The binder covered a mostly helical patch on a bacterial histidine phosphatase family protein. A tryptophan, a leucine and an isoleucine formed a hydrophobic strip there, bordered by arginines, acidic side chains and a loop with exposed backbone. The binder, an 83-residue minibinder, laid its first helix along the strip and met the loop with its second. All structures and binding effects described here were computed, and none was measured.

Target sequence: MSGLARLLLVRHGDTVGESRIRFHGSNDVALSETGRAEARRARAQVPLAGIDRMISSTQSRAWETALIIARGRPVLLESDFREIDFGRWEGLTRQEIAAQDPVLHADWEQQGAAFDFPGGEPRAAFRARVDRGLQRLMARQAEESVVVVAHKGVVRRLAETLTGEKLEAEQPLLGGVLQATRRADGAFALRTLLG

Starting binder sequence: SKELKKKEAKMIFREHKQEMKDIAKEAKKGNVKEAKEEFEELLKVYDRNKPQLSKEQNEELRKLFKELKKTVQEEMKKHKKKK

Predicted starting complex, target first:
């Protein structure tokens, strides 16, 4: 039985690649100055004295965010928490996608979460590896509070898998922080601490 | 892996330099108490990160910390004079 008591989920801050409007999955883009400020705001929501492990995606934007939050404490890496590969659409805005691939863009709008990005990572494969990463995280039996720093898709999958709760479409925002806390009945409750 | 450790060291090195610039900027604005506190905290963070950095990176950061210490001390003196 897992000893996980609390999971803090952090989305990396904004990047030099304009992550607010561009799809970066496999692209390894770094934090911008705005993104570093967002990471510092996220840090205020993470009471380091009460955290047993900090885990990060291997991608620079998440790892830099984690290093800012950790303040020299160890950051463990989980490659299964990398963002989905958007394939052909890496680096593009939604407007550029619609202009470049109008038929595929319409299919995406119709199919939603069932749509597989052209040349990218299938959604099912993405979900499976994120779930495996969660299983590894939860394998310890000692009572733990854990921080994960990752990406929009990964944070959403972890929160939904752990708690069963659905997030708003825009959540988490860049630098956003969610908290999943285990209740007495063993179920996890989700709370937004920061955007 | 050796590549991941090198990438981590590079990121830590870069973040320390950025934090030092921010502290110097705050001190020059007259926020000298806050700058001193941030400087002292950054030294603690550096001590924790030091083993992960190369000799060259550590040598450069130590020089930069000495320079930052002087800057913060000078700004504190100006602030006490209130001139």
């Amino acid at each position: 039985m897992s000893g996980l008591a609390r999971l803090l989920l952090v989305r990396h801050g904004d990047t030099v690649g304009e992550s607010r409007i561009r799809f970066h999955g496999s692209n390894d883009v770094a934090l911008s100055e705005t993104g570093r400020a967002e990471a510092r705001r996220a840090r205020a929501q993470v009471p380091l004295a009460g955290i047993d492990r900090m885990i990060s995606s291997t991608q620079s934007r998440a790892w830099e965010t984690a290093l800012i939050i950790a303040r020299g404490r160890p950051v463990l890496l989980e490659s299964d928490f990398r963002e989905i590969d958007f394939g052909r659409w890496e680096g593009l805005t939604r407007q550029e996608i619609a202009a470049q691939d109008p038929v595929l863009h319409a299919d995406w709008e119709q199919q939603g979460a069932a749509f597989d990005f052209p040349g990218g990572e299938p959604r099912a494969a993405f979900r499976a590896r994120v779930d495996r990463g969660l299983q590894r995280l939860m394998a310890r039996q000692a009572e733990e509070s854990v921080v994960v720093v990752a990406h929009k898709g990964v944070v959403r999958r972890l929160a939904e898998t752990l708690t069963g709760e659905k997030l708003e479409a825009e959540q988490p925002l860049l630098g956003g922080v969610l908290q999943a806390t285990r209740r007495a009945d063993g179920a996890f409750a989700l709370r937004t601490l920061l955007g | 892996s050796k590549e991941l450790k090198k990438k981590e060291a590079k990121m830590i090195f870069r973040e320390h330099k950025q934090e030092m610039k921010d502290i110097a900027k705050e001190a020059k604005k007259g926020n000298v108490k806050e700058a001193k506190e941030e400087f002292e905290e950054l030294l603690k963070v550096y001590d924790r990160n030091k083993p992960q950095l190369s000799k060259e990176q550590n040598e450069e950061l130590r020089k930069l910390f000495k320079e930052l210490k002087k800057t913060v001390q000078e700004e504190m003196k100006k602030h006490k004079k209130k001139k």

Each variant was made from the best design so far, the baseline, and compared with it.

## Variant 1: I12W/L42G

Binder I12, on the first helix, rested against target L67, while L42 on the second only grazed target R71. With I12W/L42G, the binder was predicted to hold the target far more loosely. No reliable pose emerged, so there were no new contacts to read. Tryptophan may have crowded the interface, or glycine may have destabilized the second helix.

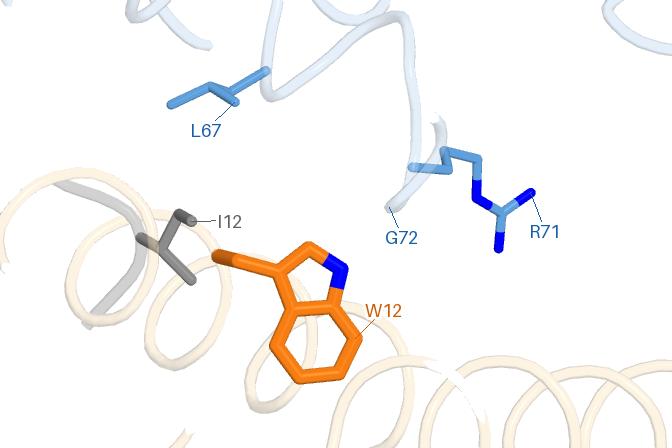
I12W with target L67, R71 and G72; the old side chain is gray, the new one orange and the target residues blue. These views use one predicted model apiece and draw its polar contacts as dashes; some don't hold up in repeat predictions, and the text doesn't count them.

## Variant 2: R48T

Binder R48 hydrogen-bonded to the backbone of target R71 and lay against G72. The R48T variant was computed to be much less able to bind, and could not be placed with confidence. Threonine is short and β-branched, so it probably could not reach the loop as arginine had.

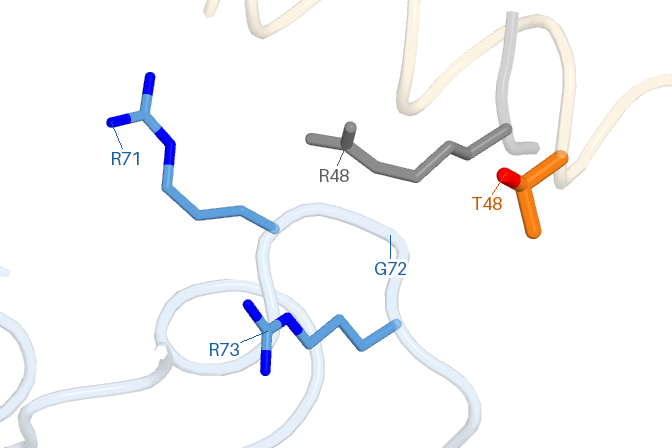
R48T with target R71, G72 and R73.

## Variant 3: E19Q

Binder E19 formed a salt bridge with target R71, and E19Q kept its shape while removing its charge. Edited this way, the binder was expected to bind far less strongly. The complex had no well-defined arrangement, which suggested that a carboxylate mattered beside this arginine-rich edge of the target.

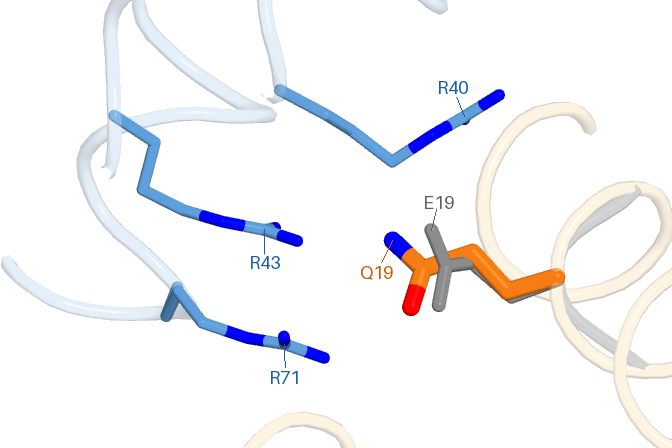
E19Q laid onto the baseline pose, with target R40, R43 and R71.

## Variant 4: D22G/E41I

Binder D22 paired with target R40 but also sat near the like charge of E33, while binder E41 hardly reached target R71. D22G/E41I greatly weakened predicted binding and left no trustworthy pose. Glycine would both remove a salt bridge and loosen the first helix, though a cost from E41I could not be excluded.

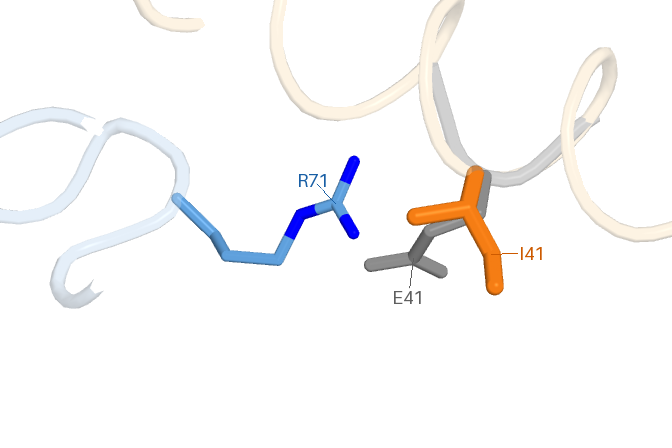
E41I laid onto the baseline pose, with target R71.

## Variant 5: R14Y/Q18I

Binder R14 made a salt bridge with target E64, and binder Q18 a hydrogen bond to target E33. Adding R14Y/Q18I was predicted to make binding much weaker. Again the binder found no convincing position. Both substitutions put less polar side chains opposite acidic residues, plausibly leaving those charges without partners, but their effects could not be separated.

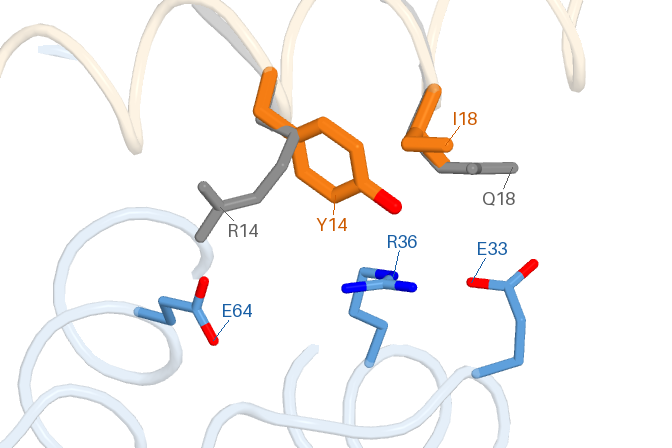
R14Y/Q18I laid onto the baseline pose, with target E33, R36 and E64.

## Variant 6: R48P

The baseline was still the starting design, with binder R48 holding the target loop at R71 and G72. As for R48P, the modelled binder gripped the target far more loosely.

P48 made no lasting contact, and the pose shifted. Binder K7 traded its salt bridge with target D28 for one with E64, binder M11 left target W63 and gained I68, and binder I12 lost target L67. Proline, lacking an amide hydrogen, probably distorted the second helix as well as giving up arginine's reach.

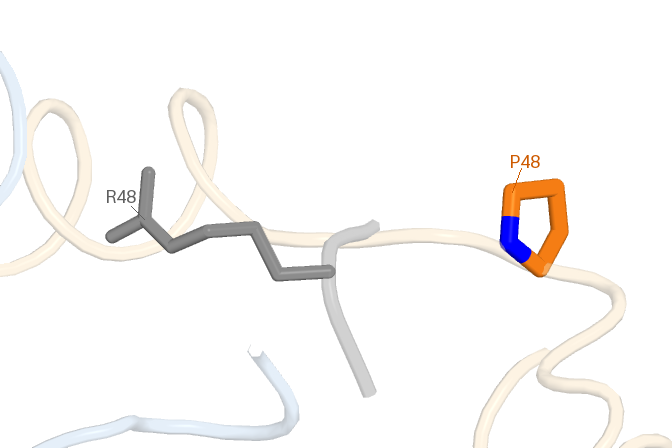
R48P with the old binder laid onto the new pose and no target residue near enough to draw.

## Variant 7: E15Y

Binder E15 formed a salt bridge with target R36 and leaned on I68. The E15Y variant was predicted to be far better able to bind, and became the baseline.

Y15 packed against target L67, I68, R71 and G72 and hydrogen-bonded to the G72 backbone. The ring probably covered the hydrophobic strip better than glutamate could, while its hydroxyl suited the adjoining loop. Elsewhere, binder V45 reached target G72, binder M11 and I12 lost target L67, and binder K7 moved its hydrogen bond from target S60 to the T58 backbone. Binder R48 now sat near target R73.

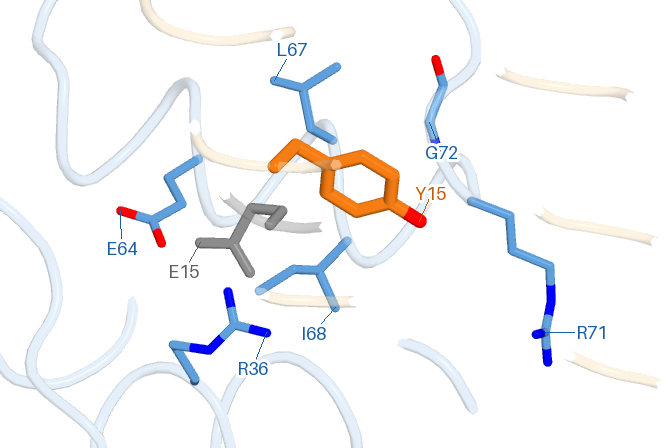
E15Y with target R36, E64, L67, I68, R71 and G72.

## Variant 8: K7R/Y15N

Binder K7 engaged target D28, T58 and W63, while Y15 spanned the strip and the loop. With K7R/Y15N in place, the binder was expected to bind less strongly than the new baseline.

R7 kept the salt bridge to target D28 and the packing against W63, and hydrogen-bonded to S60. N15 touched only target I68, and binder V45 lost target G72. Because arginine preserved much of lysine's role, losing the ring seemed the likelier cause, although neither substitution was tested alone.

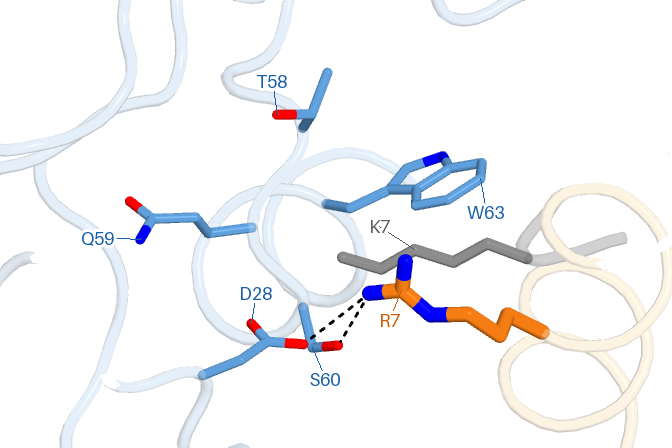
K7R with target D28, T58, Q59, S60 and W63.

## Variant 9: K7I/R48W

Binder K7 supplied the salt bridge to target D28 along with its T58 and W63 contacts, whereas R48 merely lay close to the like charge of target R73. K7I/R48W sharply weakened computed binding.

I7 just brushed target L77, and W48 settled against target P74. Losing the lysine's interactions may have outweighed any relief of repulsion, though the bulky tryptophan could have carried its own cost.

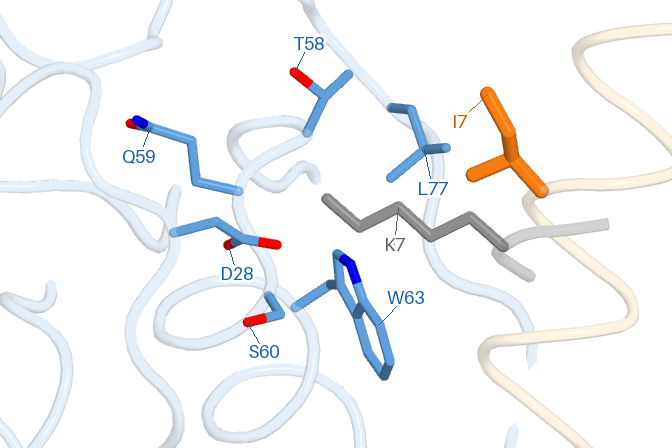
K7I with target D28, T58, Q59, S60, W63 and L77.

## Variant 10: Q18N/D22E

In the E15Y baseline, binder Q18 rested on target R36, and binder D22 made salt bridges with target R36 and R40. Adding Q18N/D22E was predicted to make binding tighter, and both substitutions were carried forward with E15Y.

N18 stayed against target R36 and gained a hydrogen bond to E64. E22 packed against target R40, without the earlier salt bridges and near the like charge of E33. The shorter amide's new bond may have helped, but the contacts at position 22 did not explain a gain, and neither substitution could be credited alone.

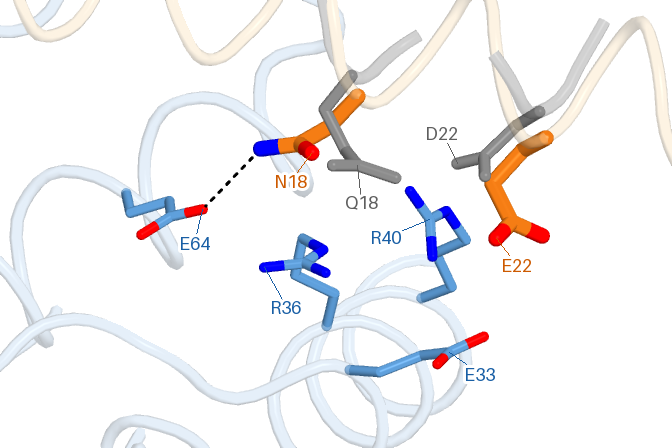
Q18N/D22E with target E33, R36, R40 and E64.

## Variant 11: E19Q

In this baseline, binder E19 formed salt bridges with target R40 and R43, where originally it had paired with R71. As for E19Q in this setting, the binder was predicted to hold on far more loosely, with no dependable pose. A neutral amide was probably a poor substitute for a carboxylate between arginines.

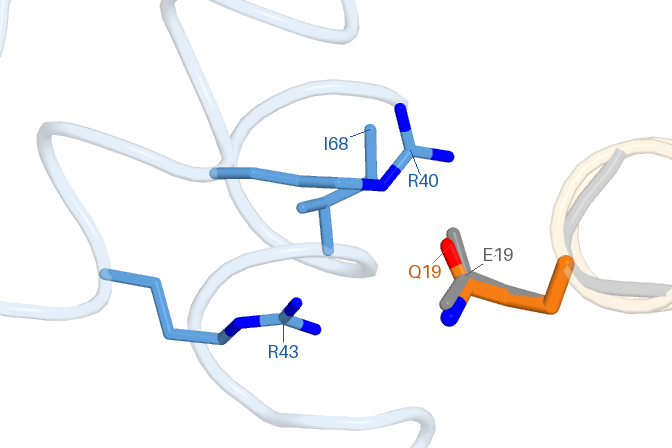
E19Q laid onto the baseline pose, with target R40, R43 and I68.

## Variant 12: E19Q/N49L

Here the same substitution at binder E19 was combined with one at N49, which hydrogen-bonded to the backbone of target G72. The E19Q/N49L variant was computed to be much less able to bind.

Q19 had lost the salt bridges and scarcely met target I68, while L49 lay against target G72. Binder K7 lost its pairing with target D28, and Y15 its packing against target R71 and G72. New packing by binder M11, V45 and R48 apparently did not compensate. Given the previous variant, the missing charge at position 19 seemed explanation enough.

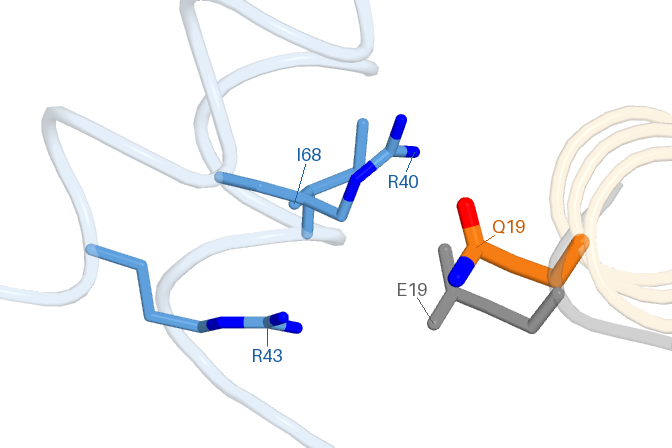
E19Q with target R40, R43 and I68.

## Variant 13: E8K/E41D

Binder E8 lay against target W63, and binder E41 had no consistent partner. Edited by E8K/E41D, the binder was expected to bind about as strongly as before, and the baseline was kept.

K8 still rested on target W63, and D41 remained free of steady contact. The tolerated charge reversal suggested that position 8 used mainly the aliphatic part of its side chain, which glutamate and lysine both offer.

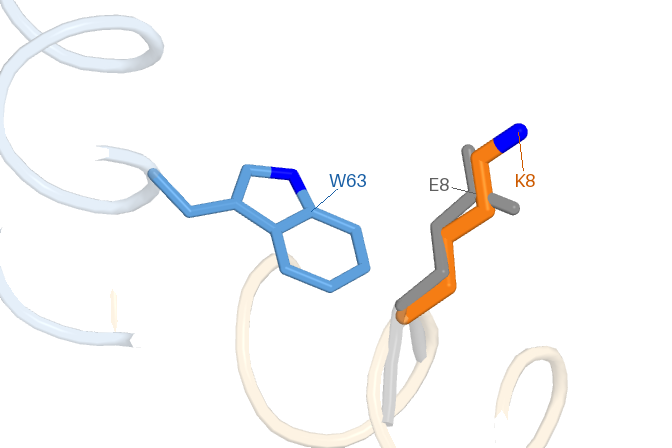
E8K with target W63.

## Variant 14: N49L

Binder N49, with its hydrogen bond to the target G72 backbone, was now substituted alone. N49L left predicted binding essentially unchanged and was not adopted.

L49 packed against target G72, and binder Y15 lost its packing on R71 and G72 of the target. Meanwhile binder V45 met target R71, and binder R48 moved away from target R73 to hydrogen-bond with the R71 backbone. These exchanges probably balanced out, further implicating E19Q in variant 12.

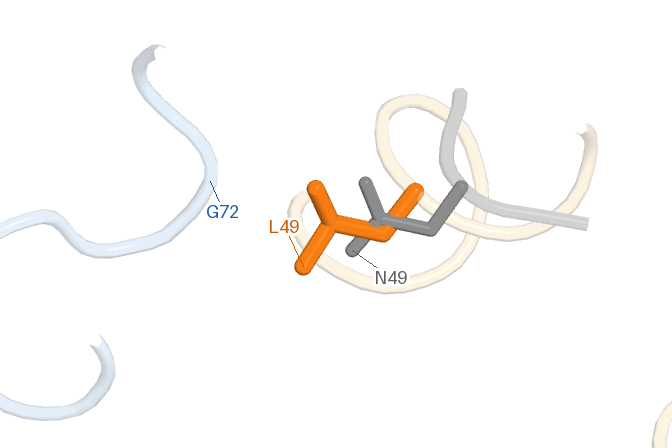
N49L with target G72.

## Variant 15: E19Q/E41D

Binder E19 bridged target R40 and R43, while binder E41 made no persistent contact. Adding E19Q/E41D was predicted to make binding far weaker, and no credible pose remained. Since E41D had been tolerated alongside E8K, neutralizing E19 was again the likely cause.

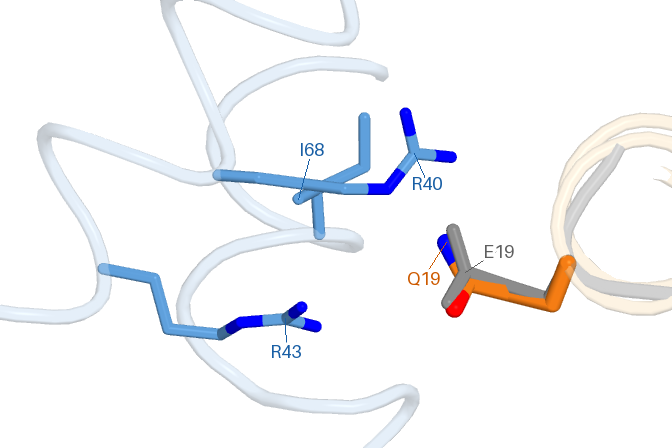
E19Q laid onto the baseline pose, with target R40, R43 and I68.

## The best design and what the target favored

The best design was variant 10, carrying E15Y/Q18N/D22E. It was predicted to bind far better than the starting design, with a confidently modelled interface.

Final binder sequence: SKELKKKEAKMIFRYHKNEMKEIAKEAKKGNVKEAKEEFEELLKVYDRNKPQLSKEQNEELRKLFKELKKTVQEEMKKHKKKK

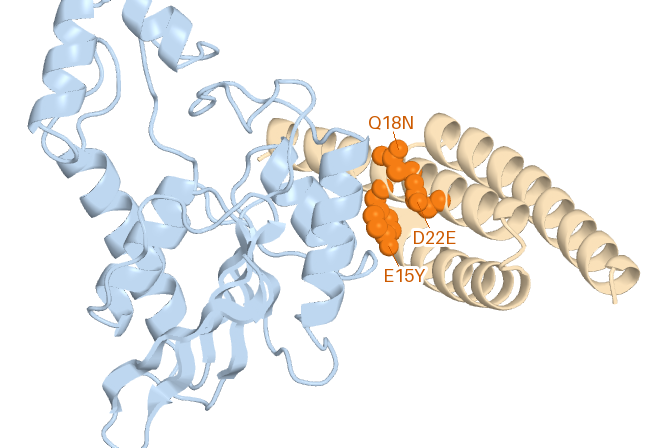
The whole final complex, with the target pale blue, the binder pale orange and the E15Y/Q18N/D22E side chains as orange spheres.

The predictions favored a helix that covered the hydrophobic strip and matched the charges around it. The clearest preferences were for tyrosine at binder position 15, spanning target L67, I68 and the loop at G72, and for a negative charge at position 19, facing target R40 and R43. Asparagine at 18 and glutamate at 22 were favored as a pair.

Binder L4, K7, E8 and M11 surrounded target W63. Positive side chains at binder positions 7 and 14 appeared to suit target D28 and E64 respectively, though both were changed only in double variants. On the second helix, arginine was best retained at 48, while 49 accepted asparagine or leucine. Positions 8 and 41 tolerated E8K/E41D.

The predictions argued against neutralizing position 19 or putting threonine or proline at 48. Less certainly, because these came in pairs, they also disfavored glycine within the helices, tryptophan at 12, a small side chain at 15, and hydrophobic replacements for the residues that met the target's acidic groups.